# A minibinder against a DUF2147 domain-containing protein

A phenylalanine sits on a loop of our target, a DUF2147 domain-containing protein, and all three helices of a 66-residue minibinder gather around it. Every structure and outcome here is computed: a prediction, not an assay, decides each label.

Target sequence: MKTIFLFLMGLILSTSIYAQESSVFGVWKTIDDETGEAKAYVEIYKDQNDTMSGKIIKLLQDDEDTICEKCPGDKKNQKVIGMQIIWDMIKNGDQWIDGEVLKPENGKTYSCKVWVEGDKLQVRGYIGFVYRTQTWLRVE

Starting binder: MSIEEQVQELKRRLLEWFPEQGPPEVQADEDMAKDKLLEFEGRGYESDEDLIEEVSEYAKNLFLNQ

Co-folded model of the target and the binder:
């Protein structure tokens, strides 16, 4: 009759091994979808009002003093490192939607959809109903 | 022409229009494209061809004015 306790403990350990889905939050290495080159580290974090935001924390191919000359408004001529480039993302199921992403290279802002697929982050930017998708890689 | 066929034809035209954009990573979101086709249909066009062309030009103008 003691064999049942060993099976129950084995089941508990087995259920604790099943990991949860990967979080959107953390540090991601951006990959240029045209060249395949890594360009930056972006930290994705929970902002006020339960929105998701992202900021550049490291540049991999450019000087750390790089500025965004083409950025709009108060981001114009500011350092790219430390700049918030993703904002106002709202969780909808396993996706984040209704936010925006800024591309510092051209200063343009796009409507954005973001979701996690294992160790990959899909970042989709829209102009109207036309889109492009970048796949970023988890740093840690 | 069904709405689904209109969506596929709209996608075909936009992908052909983008041949000089470099890597062909541009796509059309079919649900959003369908919504736009339905919105334009409400304006009244003589044919499905005219409707699809107007939505295609709308998308091209958004891209060019970006």
């Amino acid at each position: 009759m003691k064999t049942i306790f060993l099976f129950l403990m084995g089941l508990i350990l087995s259920t604790s091994i099943y990991a949860q889905e990967s979080s959107v939050f953390g540090v991601w290495k951006t990959i240029d979808d045209e060249t395949g080159e890594a360009k930056a580290y972006v930290e994705i974090y929970k902002d006020q009002n339960d929105t998701m935001s992202g900021k550049i924390i490291k540049l991999l191919q450019d000087d750390e003093d790089t500025i965004c000359e083409k950025c709009p408004g108060d981001k114009k001529n500011q350092k790219v490192i430390g700049m918030q480039i993703i904002w106002d993302m709202i969780k909808n199921g396993d996706q984040w939607i209704d936010g925006e992403v800024l591309k510092p290279e051209n200063g343009k802002t796009y409507s954005c959809k973001v979701w996690v697929e294992g160790d990959k982050l899909q970042v989709r930017g829209y102009i109207g109903f036309v889109y492009r998708t970048q796949t970023w890689l988890r740093v840690e | 022409m069904s709405i689904e066929e209109q969506v596929q034809e709209l996608k075909r035209r936009l992908l052909e229009w983008f041949p000089e954009q470099g890597p062909p990573e541009v796509q059309a979101d079919e649900d959003m494209a369908k919504d736009k086709l339905l919105e334009f249909e409400g304006r009244g066009y003589e044919s499905d061809e005219d409707l699809i062309e107007e939505v295609s030009e709308y998308a091209k103008n958004l891209f060019l004015n970006q």

That phenylalanine is target F129. Around it lie the binder's L10 and L14 from helix 1, A28 from the following loop, M32, A33 and K36 from helix 2, and V55 and A59 from helix 3. The binder's loop also runs alongside a target strand, with backbone hydrogen bonds from Q27 to target Y131 and from D29 to target F129. At the end of the binder, L62 and Q66 rest on target I127, and Q66 also reaches target K108.

Each trial edits the parent sequence, meaning the best binder so far. Residues belong to the binder unless marked as the target's.

## The pocket around target F129

Trial 1. What do A33→S and V55→I do to the predicted strength of the complex?

Result: They weaken it greatly, and the parent sequence stays.

A33 and V55 touch target F129 from helices 2 and 3, and the variant cannot be placed reliably on the target. Serine brings a hydroxyl to a greasy pocket, and isoleucine adds bulk. Either could disturb the fit around the ring.

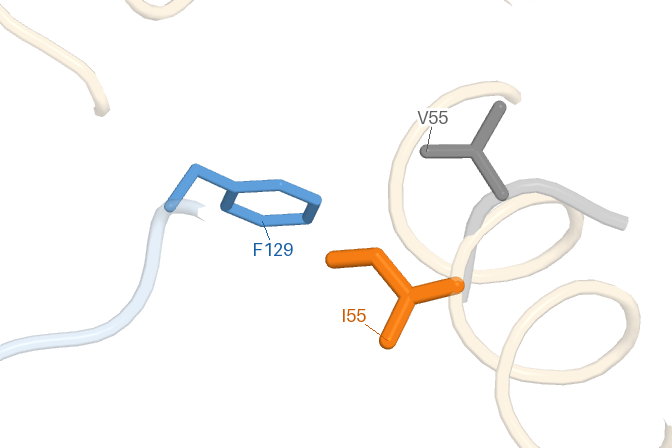
V55→I superimposed beside target F129, with the old side chain gray, the new one orange and the target blue. The close-ups each come from a single predicted structure, whose polar contacts are dashed; only those that persist from model to model count as bonds in the text.

Trial 2. A28→D with A33→F: keep or toss, going by predicted binding?

Result: Toss; modelled binding is far worse.

Both alanines lie against target F129, and once they are replaced no dependable arrangement of the complex emerges. Aspartate would be costly to bury, and a new phenylalanine may compete for the space the target's ring occupies. We cannot separate the two effects.

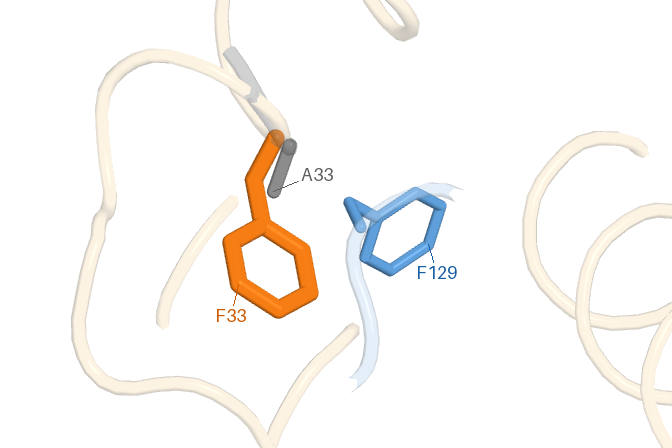
A33→F superimposed beside target F129.

## The binder's loop and the edges of the pocket

Trial 3. What is the expected affinity change for A28→I with D29→I?

Result: A large decrease, so neither edit is kept.

In the parent sequence, A28 touches target F129. D29 hydrogen-bonds to target Y126, leans on target Y126 and Y131, and pairs its backbone with that of target F129. The variant's position is uncertain. Isoleucine cannot offer aspartate's polar interactions, which is a plausible cost, but two neighbours change at once.

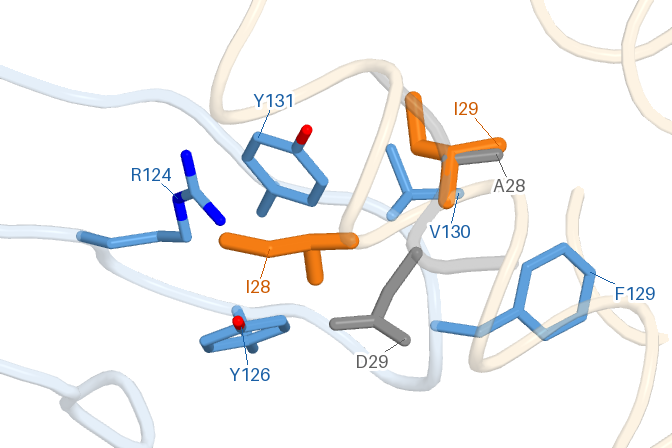
A28→I and D29→I superimposed near target R124, Y126, F129, V130 and Y131.

Trial 4. Is D29→I with Q66→W a gain, a loss or neutral for predicted binding?

Result: A loss, and the pair is dropped.

Again D29 is removed from beside target Y126, this time along with the terminal glutamine that lies on target K108 and I127. No trustworthy bound structure results, so we cannot see what the tryptophan does or tell which edit is responsible.

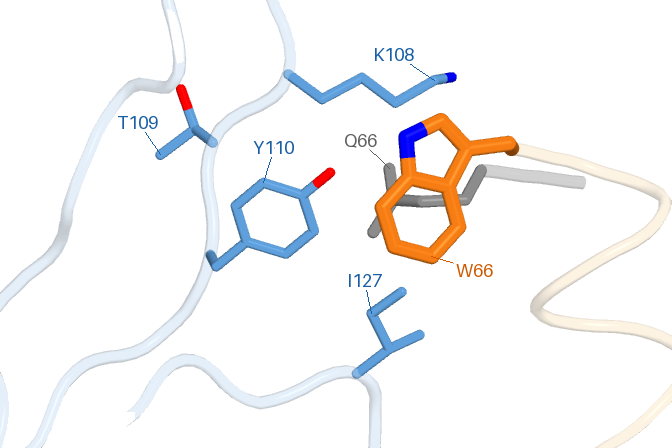
Q66→W superimposed near target K108, T109, Y110 and I127.

Trial 5. What does Q27→W do to the modelled strength of the complex?

Result: It weakens it sharply, so Q27 stays.

Q27 lies against target Y131, and their backbones share a hydrogen bond. This single edit leaves the binder without a well-defined placement. Perhaps the large, rigid indole cannot fit beside the tyrosine while the backbones stay paired.

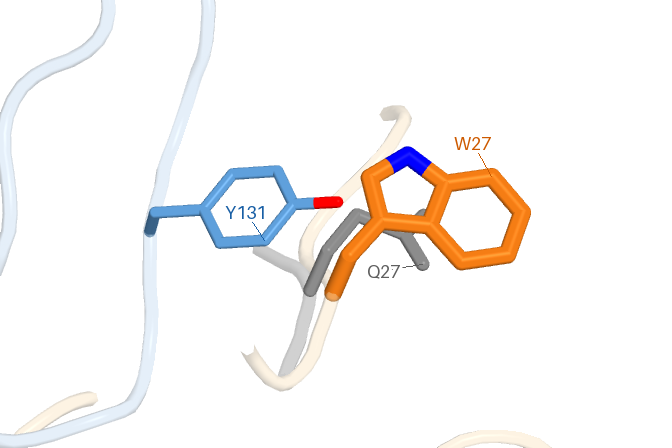
Q27→W beside target Y131.

Trial 6. K36→M: keep or toss, as far as computed binding goes?

Result: Toss; predicted binding falls a long way.

K36 on helix 2 rests against target F129. Methionine might seem a natural partner for an aromatic ring, yet the variant has no convincing docked position. Lysine offers a positive charge as well as a hydrocarbon stem, and that charge may matter to the ring or to the binder's own fold. The contacts do not settle it.

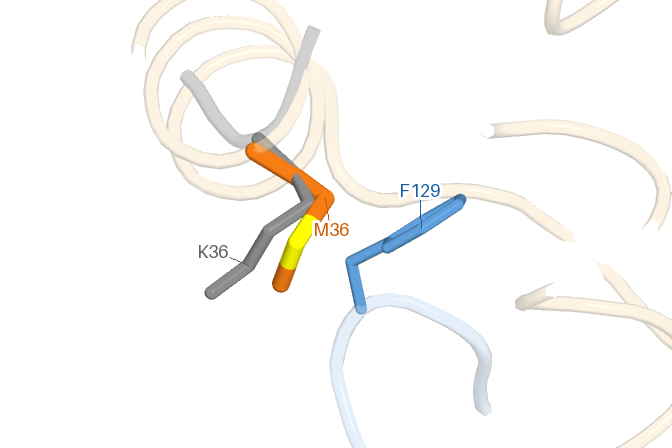
K36→M beside target F129.

Trial 7. What affinity change should we expect from Q27→M?

Result: None to speak of, and the parent sequence stands.

Methionine keeps both the backbone bond and the packing with target Y131. Farther away, the backbone bond from Q66 to target K108 disappears at no evident cost. Set beside the tryptophan result, this suggests that a slender, flexible shape matters more at position 27 than the amide does.

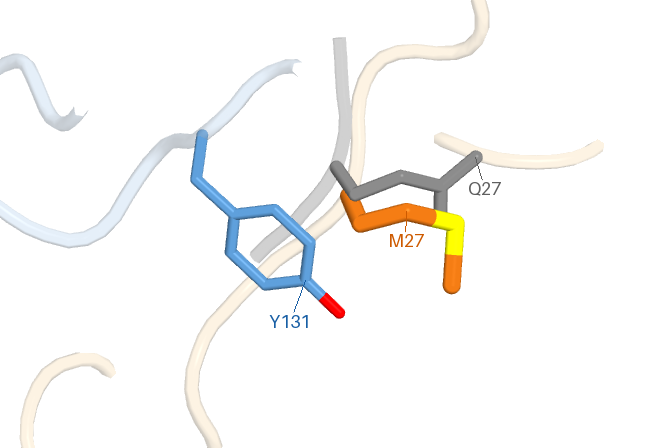
Q27→M beside target Y131.

## The end of helix 3, the tail and the loop

Trial 8. How would you label L62→I with F63→R for predicted binding: gain, loss or neutral?

Result: A large loss; both edits are discarded.

On helix 3, L62 sits against target I127, while F63 only grazes it. The variant cannot be located on the target with any assurance. Isoleucine branches close to the backbone and suits a helix less well than leucine, and arginine puts a charge near a nonpolar residue. Either may contribute.

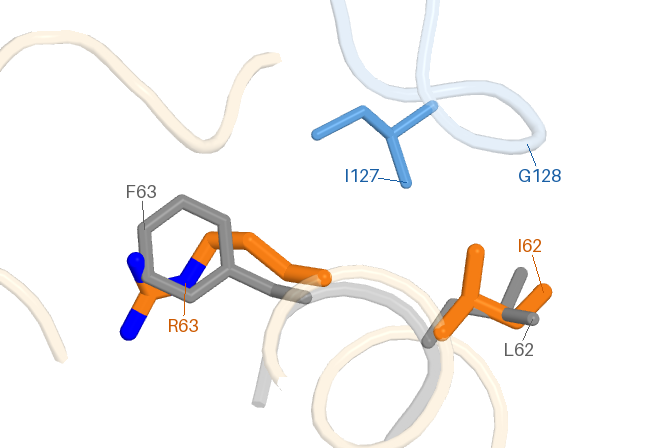
L62→I and F63→R superimposed near target I127 and G128.

Trial 9. What do D29→L and F63→W do to the computed strength of the complex?

Result: They weaken it severely, and neither is carried forward.

Leucine roughly matches aspartate's shape, but its side chain cannot hydrogen-bond to target Y126. Tryptophan enlarges a residue that hardly reaches target I127. With no reliable structure to inspect, we can only note that another pair with a hydrophobic residue at 29 fares badly.

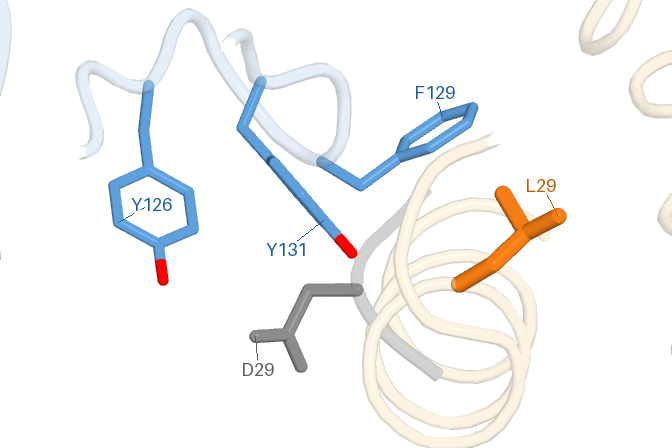
D29→L among target Y126, F129 and Y131.

Trial 10. E25→L with Q66→W: keep or toss, going by predicted binding?

Result: Keep; modelled binding improves, and this becomes the parent sequence.

E25 only brushes target Y131 and R132, whereas L25 settles against target D33 and E34. Removing a negative charge near two acidic residues may help. W66 gives up glutamine's contacts with target K108 and spreads over target Y110, G125, Y126, I127, V130, Y131 and R132, a largely aromatic and nonpolar surface that should suit an indole.

Elsewhere, Y58 meets target F129 as L14 leaves it, L62 reaches target V130, and F63 reaches target R132. Neither edit can take sole credit, though the presence of W66 here casts suspicion on D29→I in trial 4.

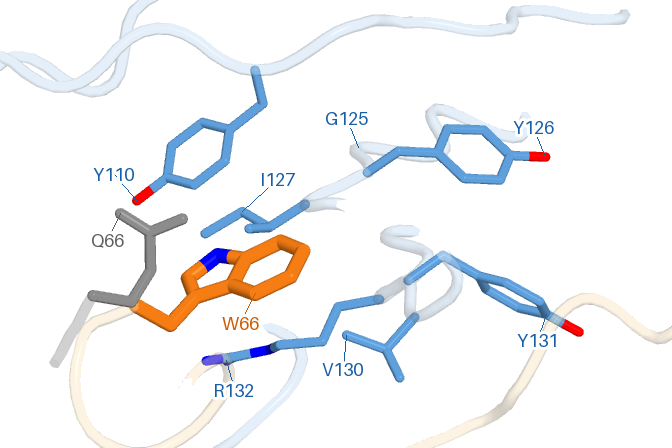
Q66→W superimposed among target Y110, G125, Y126, I127, V130, Y131 and R132.

Trial 11. What is the expected affinity change for D29→V with F63→I?

Result: A large decrease, so the parent sequence is unchanged.

In this parent sequence, D29 bonds to the backbone of target F129 and touches target Y131, while F63 lies on target R132. The variant finds no clear seat. Both new side chains branch near the backbone and might strain the loop or helix, and once more the aspartate's charge is gone.

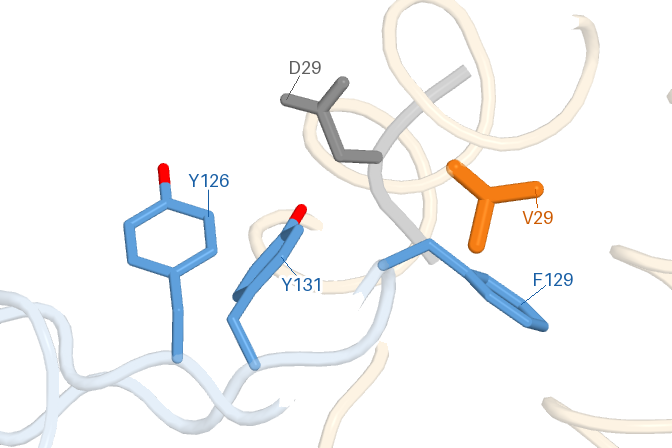
D29→V superimposed near target Y126, F129 and Y131.

## The loop along the target's strand

Trial 12. Is A28→I a gain, a loss or neutral for predicted binding?

Result: A gain, and I28 joins the parent sequence.

Like alanine, isoleucine contacts target F129, and its larger hydrophobic surface probably fills the space beside the ring more fully. The gain comes even though F63 leaves target R132 and W66 leaves target V130. It also points to D29→I as the likelier problem in trial 3, although that trial has a different parent sequence.

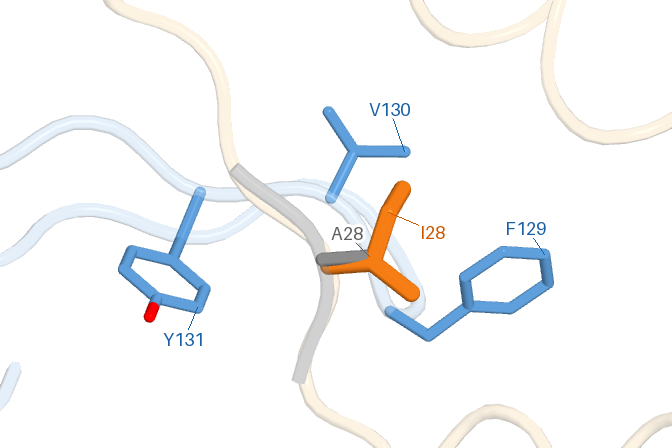
A28→I beside target F129, V130 and Y131.

Trial 13. What does Q27→M do to the predicted strength of this complex?

Result: Nothing notable, so Q27 remains.

Here glutamine makes a further hydrogen bond to target Y131, in addition to the one between their backbones. Methionine loses it but preserves the backbone pairing and the packing. The extra bond seems to be worth little, or else methionine's nonpolar contact makes up for it.

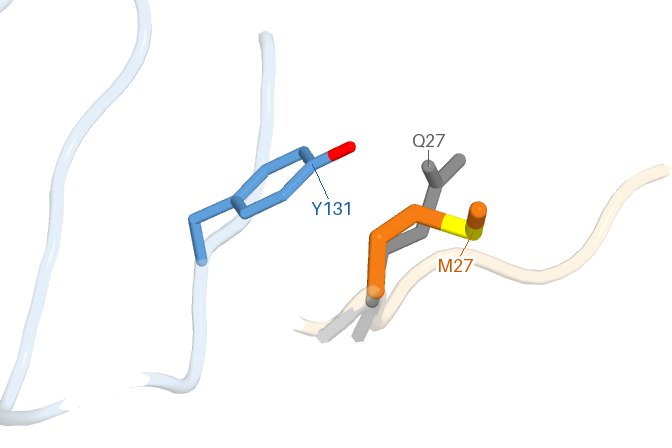
Q27→M next to target Y131.

Trial 14. I28→Y with N65→D: keep or toss, as far as computed binding goes?

Result: Toss; predicted binding is much poorer.

Y28 still touches target F129, and D65, at the end of helix 3, retains asparagine's backbone bond to target K108. The contacts therefore do not explain the drop. Tyrosine may be too bulky where isoleucine fits, or the new negative charge may unsettle the helix's C-terminal end.

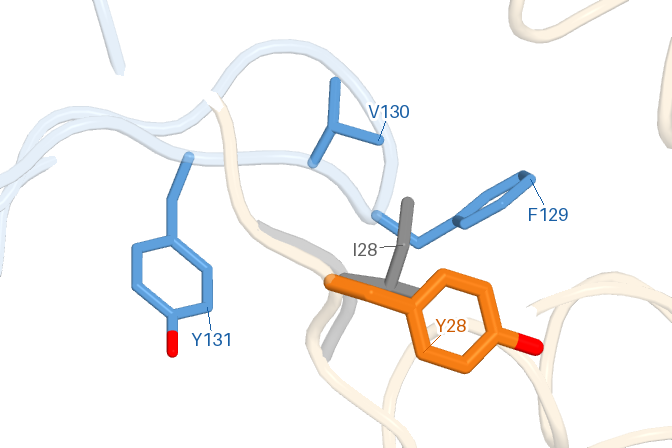
I28→Y beside target F129, V130 and Y131.

Trial 15. What affinity change should we expect from P23→Q?

Result: A large increase, and Q23 enters the parent sequence.

P23 has no consistent target partner at this stage, whereas glutamine hydrogen-bonds to target R132. An amide is a good acceptor for arginine, and removing proline may also let the loop relax.

The effects spread. D29 regains its hydrogen bond to target Y126, and W66 now lies against target K108 and makes a backbone bond to it. Meanwhile N65 loses its bond to target K108, L62 leaves target I127, and W66 leaves target R132. The benefit may come from this wider adjustment as well as from the new bond.

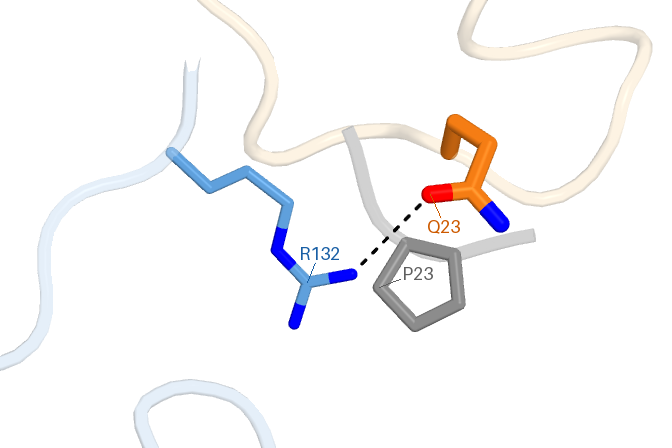
P23→Q superimposed beside target R132.

## Helix 2 and the adjoining loop

Trial 16. How would you label A33→K for predicted binding: gain, loss or neutral?

Result: A large loss; A33 stays.

Alanine's methyl group sits against target F129, and with lysine there the complex has no dependable geometry. A long, charged side chain probably cannot be housed in this wall of the pocket. The earlier serine and phenylalanine variants also fit a need for something small and nonpolar, but only this trial isolates the position.

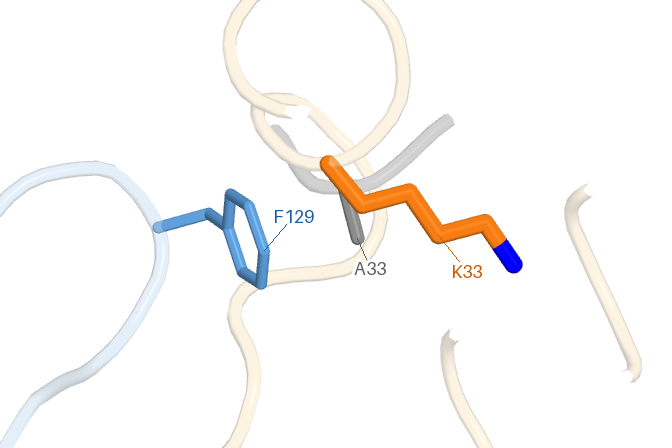
A33→K beside target F129.

Trial 17. What do Q27→L and K36→E do to the modelled strength of the complex?

Result: They weaken it greatly, and both are set aside.

L27 keeps the backbone pairing and packing with target Y131 but loses the additional hydrogen bond. E36 still touches target F129. The tail shifts too: W66 lets go of target K108 and T109 and meets target Y126, while L62 returns to target I127 and N65 to target K108.

Methionine at 27 loses the same bond harmlessly, so suspicion falls on the charge reversal at 36, in line with K36→M. That remains an inference, since branched leucine could also fit poorly at 27.

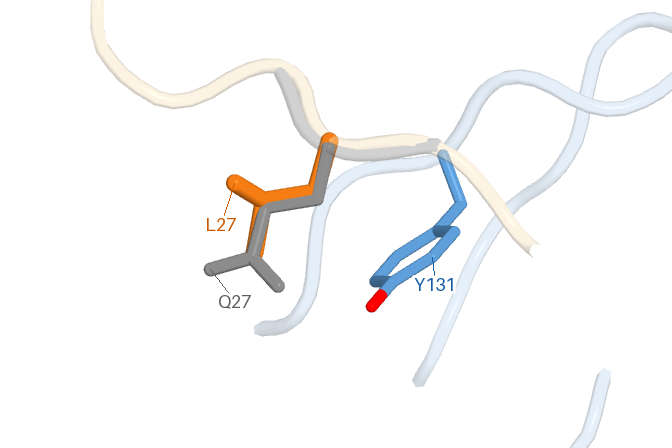
Q27→L beside target Y131.

## The tail and the loop's nonpolar contacts

Trial 18. I28→L with W66→E: keep or toss, going by predicted binding?

Result: Toss; modelled binding worsens.

L28 still lies against target F129. E66 retains the backbone bond to target K108 and the contact with target I127, but lacks tryptophan's packing against target K108 and Y110 and its hydrogen bond to the backbone of target T109. Losing the indole is the more visible explanation, although the altered shape at 28 may contribute.

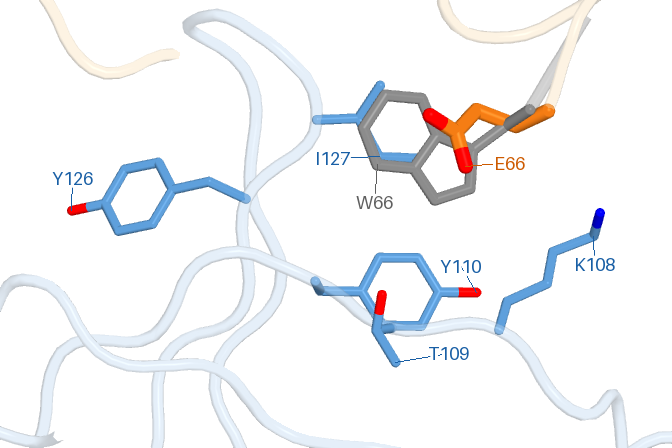
W66→E among target K108, T109, Y110, Y126 and I127.

Trial 19. What is the expected affinity change for L25→K?

Result: A decrease, so L25 stays.

A positive charge looks attractive beside target D33 and E34. Yet lysine makes only a hydrogen bond to the backbone of target D33, with no salt bridge, and gives up leucine's packing against both residues. Close nonpolar contact appears to be worth more here than a complementary charge on a flexible side chain.

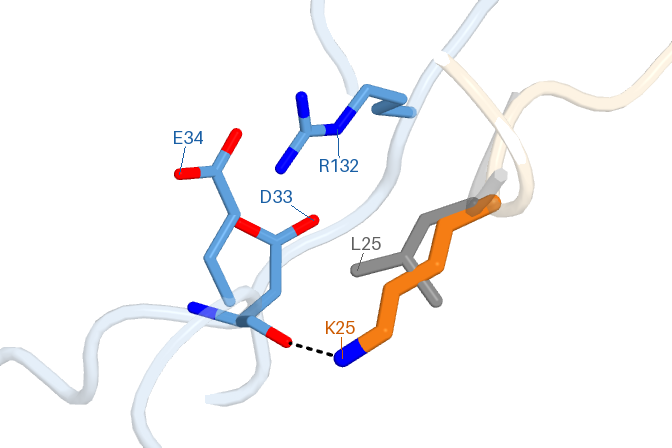
L25→K near target D33, E34 and R132.

## The whole interface

The best design overall is the one from trial 15. It carries P23→Q, E25→L, A28→I and Q66→W, has a confidently modelled interface, and is predicted to bind far better than the starting binder.

Final binder: MSIEEQVQELKRRLLEWFPEQGQPLVQIDEDMAKDKLLEFEGRGYESDEDLIEEVSEYAKNLFLNW

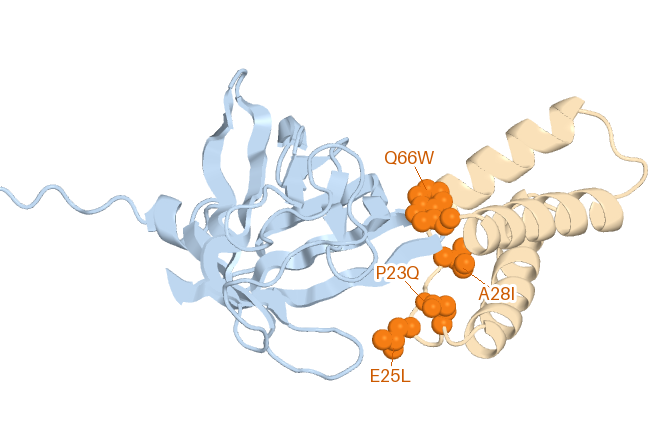
The whole final complex, with the target pale blue, the binder pale orange and the side chains that differ from the start as orange spheres.

So what does this target want from a binder? The predictions favor a snug, mostly nonpolar pocket for target F129, formed here by L10, L14, I28, M32, A33, K36, V55, Y58 and A59. Within it, they favor a small alanine at 33, a larger isoleucine at 28 and lysine at 36.

Along the target's strand, they favor a loop that keeps the backbone bonds at 27 and 29. Position 27 accepts a flexible, unbranched glutamine or methionine. Aspartate looks best retained at 29, facing target Y126, although every replacement comes paired with another edit. At the edges, the favored choices are a hydrogen-bonding glutamine at 23 for target R132, leucine at 25 against target D33 and E34 and, on the evidence of paired edits, tryptophan at 66 against target K108, Y110 and I127.

The predictions argue directly against lysine at 25 or 33, tryptophan at 27 and methionine at 36. Less directly, they warn against hydrophobic residues at 29, aspartate or tyrosine at 28, serine or phenylalanine at 33, and glutamate at 36 or 66.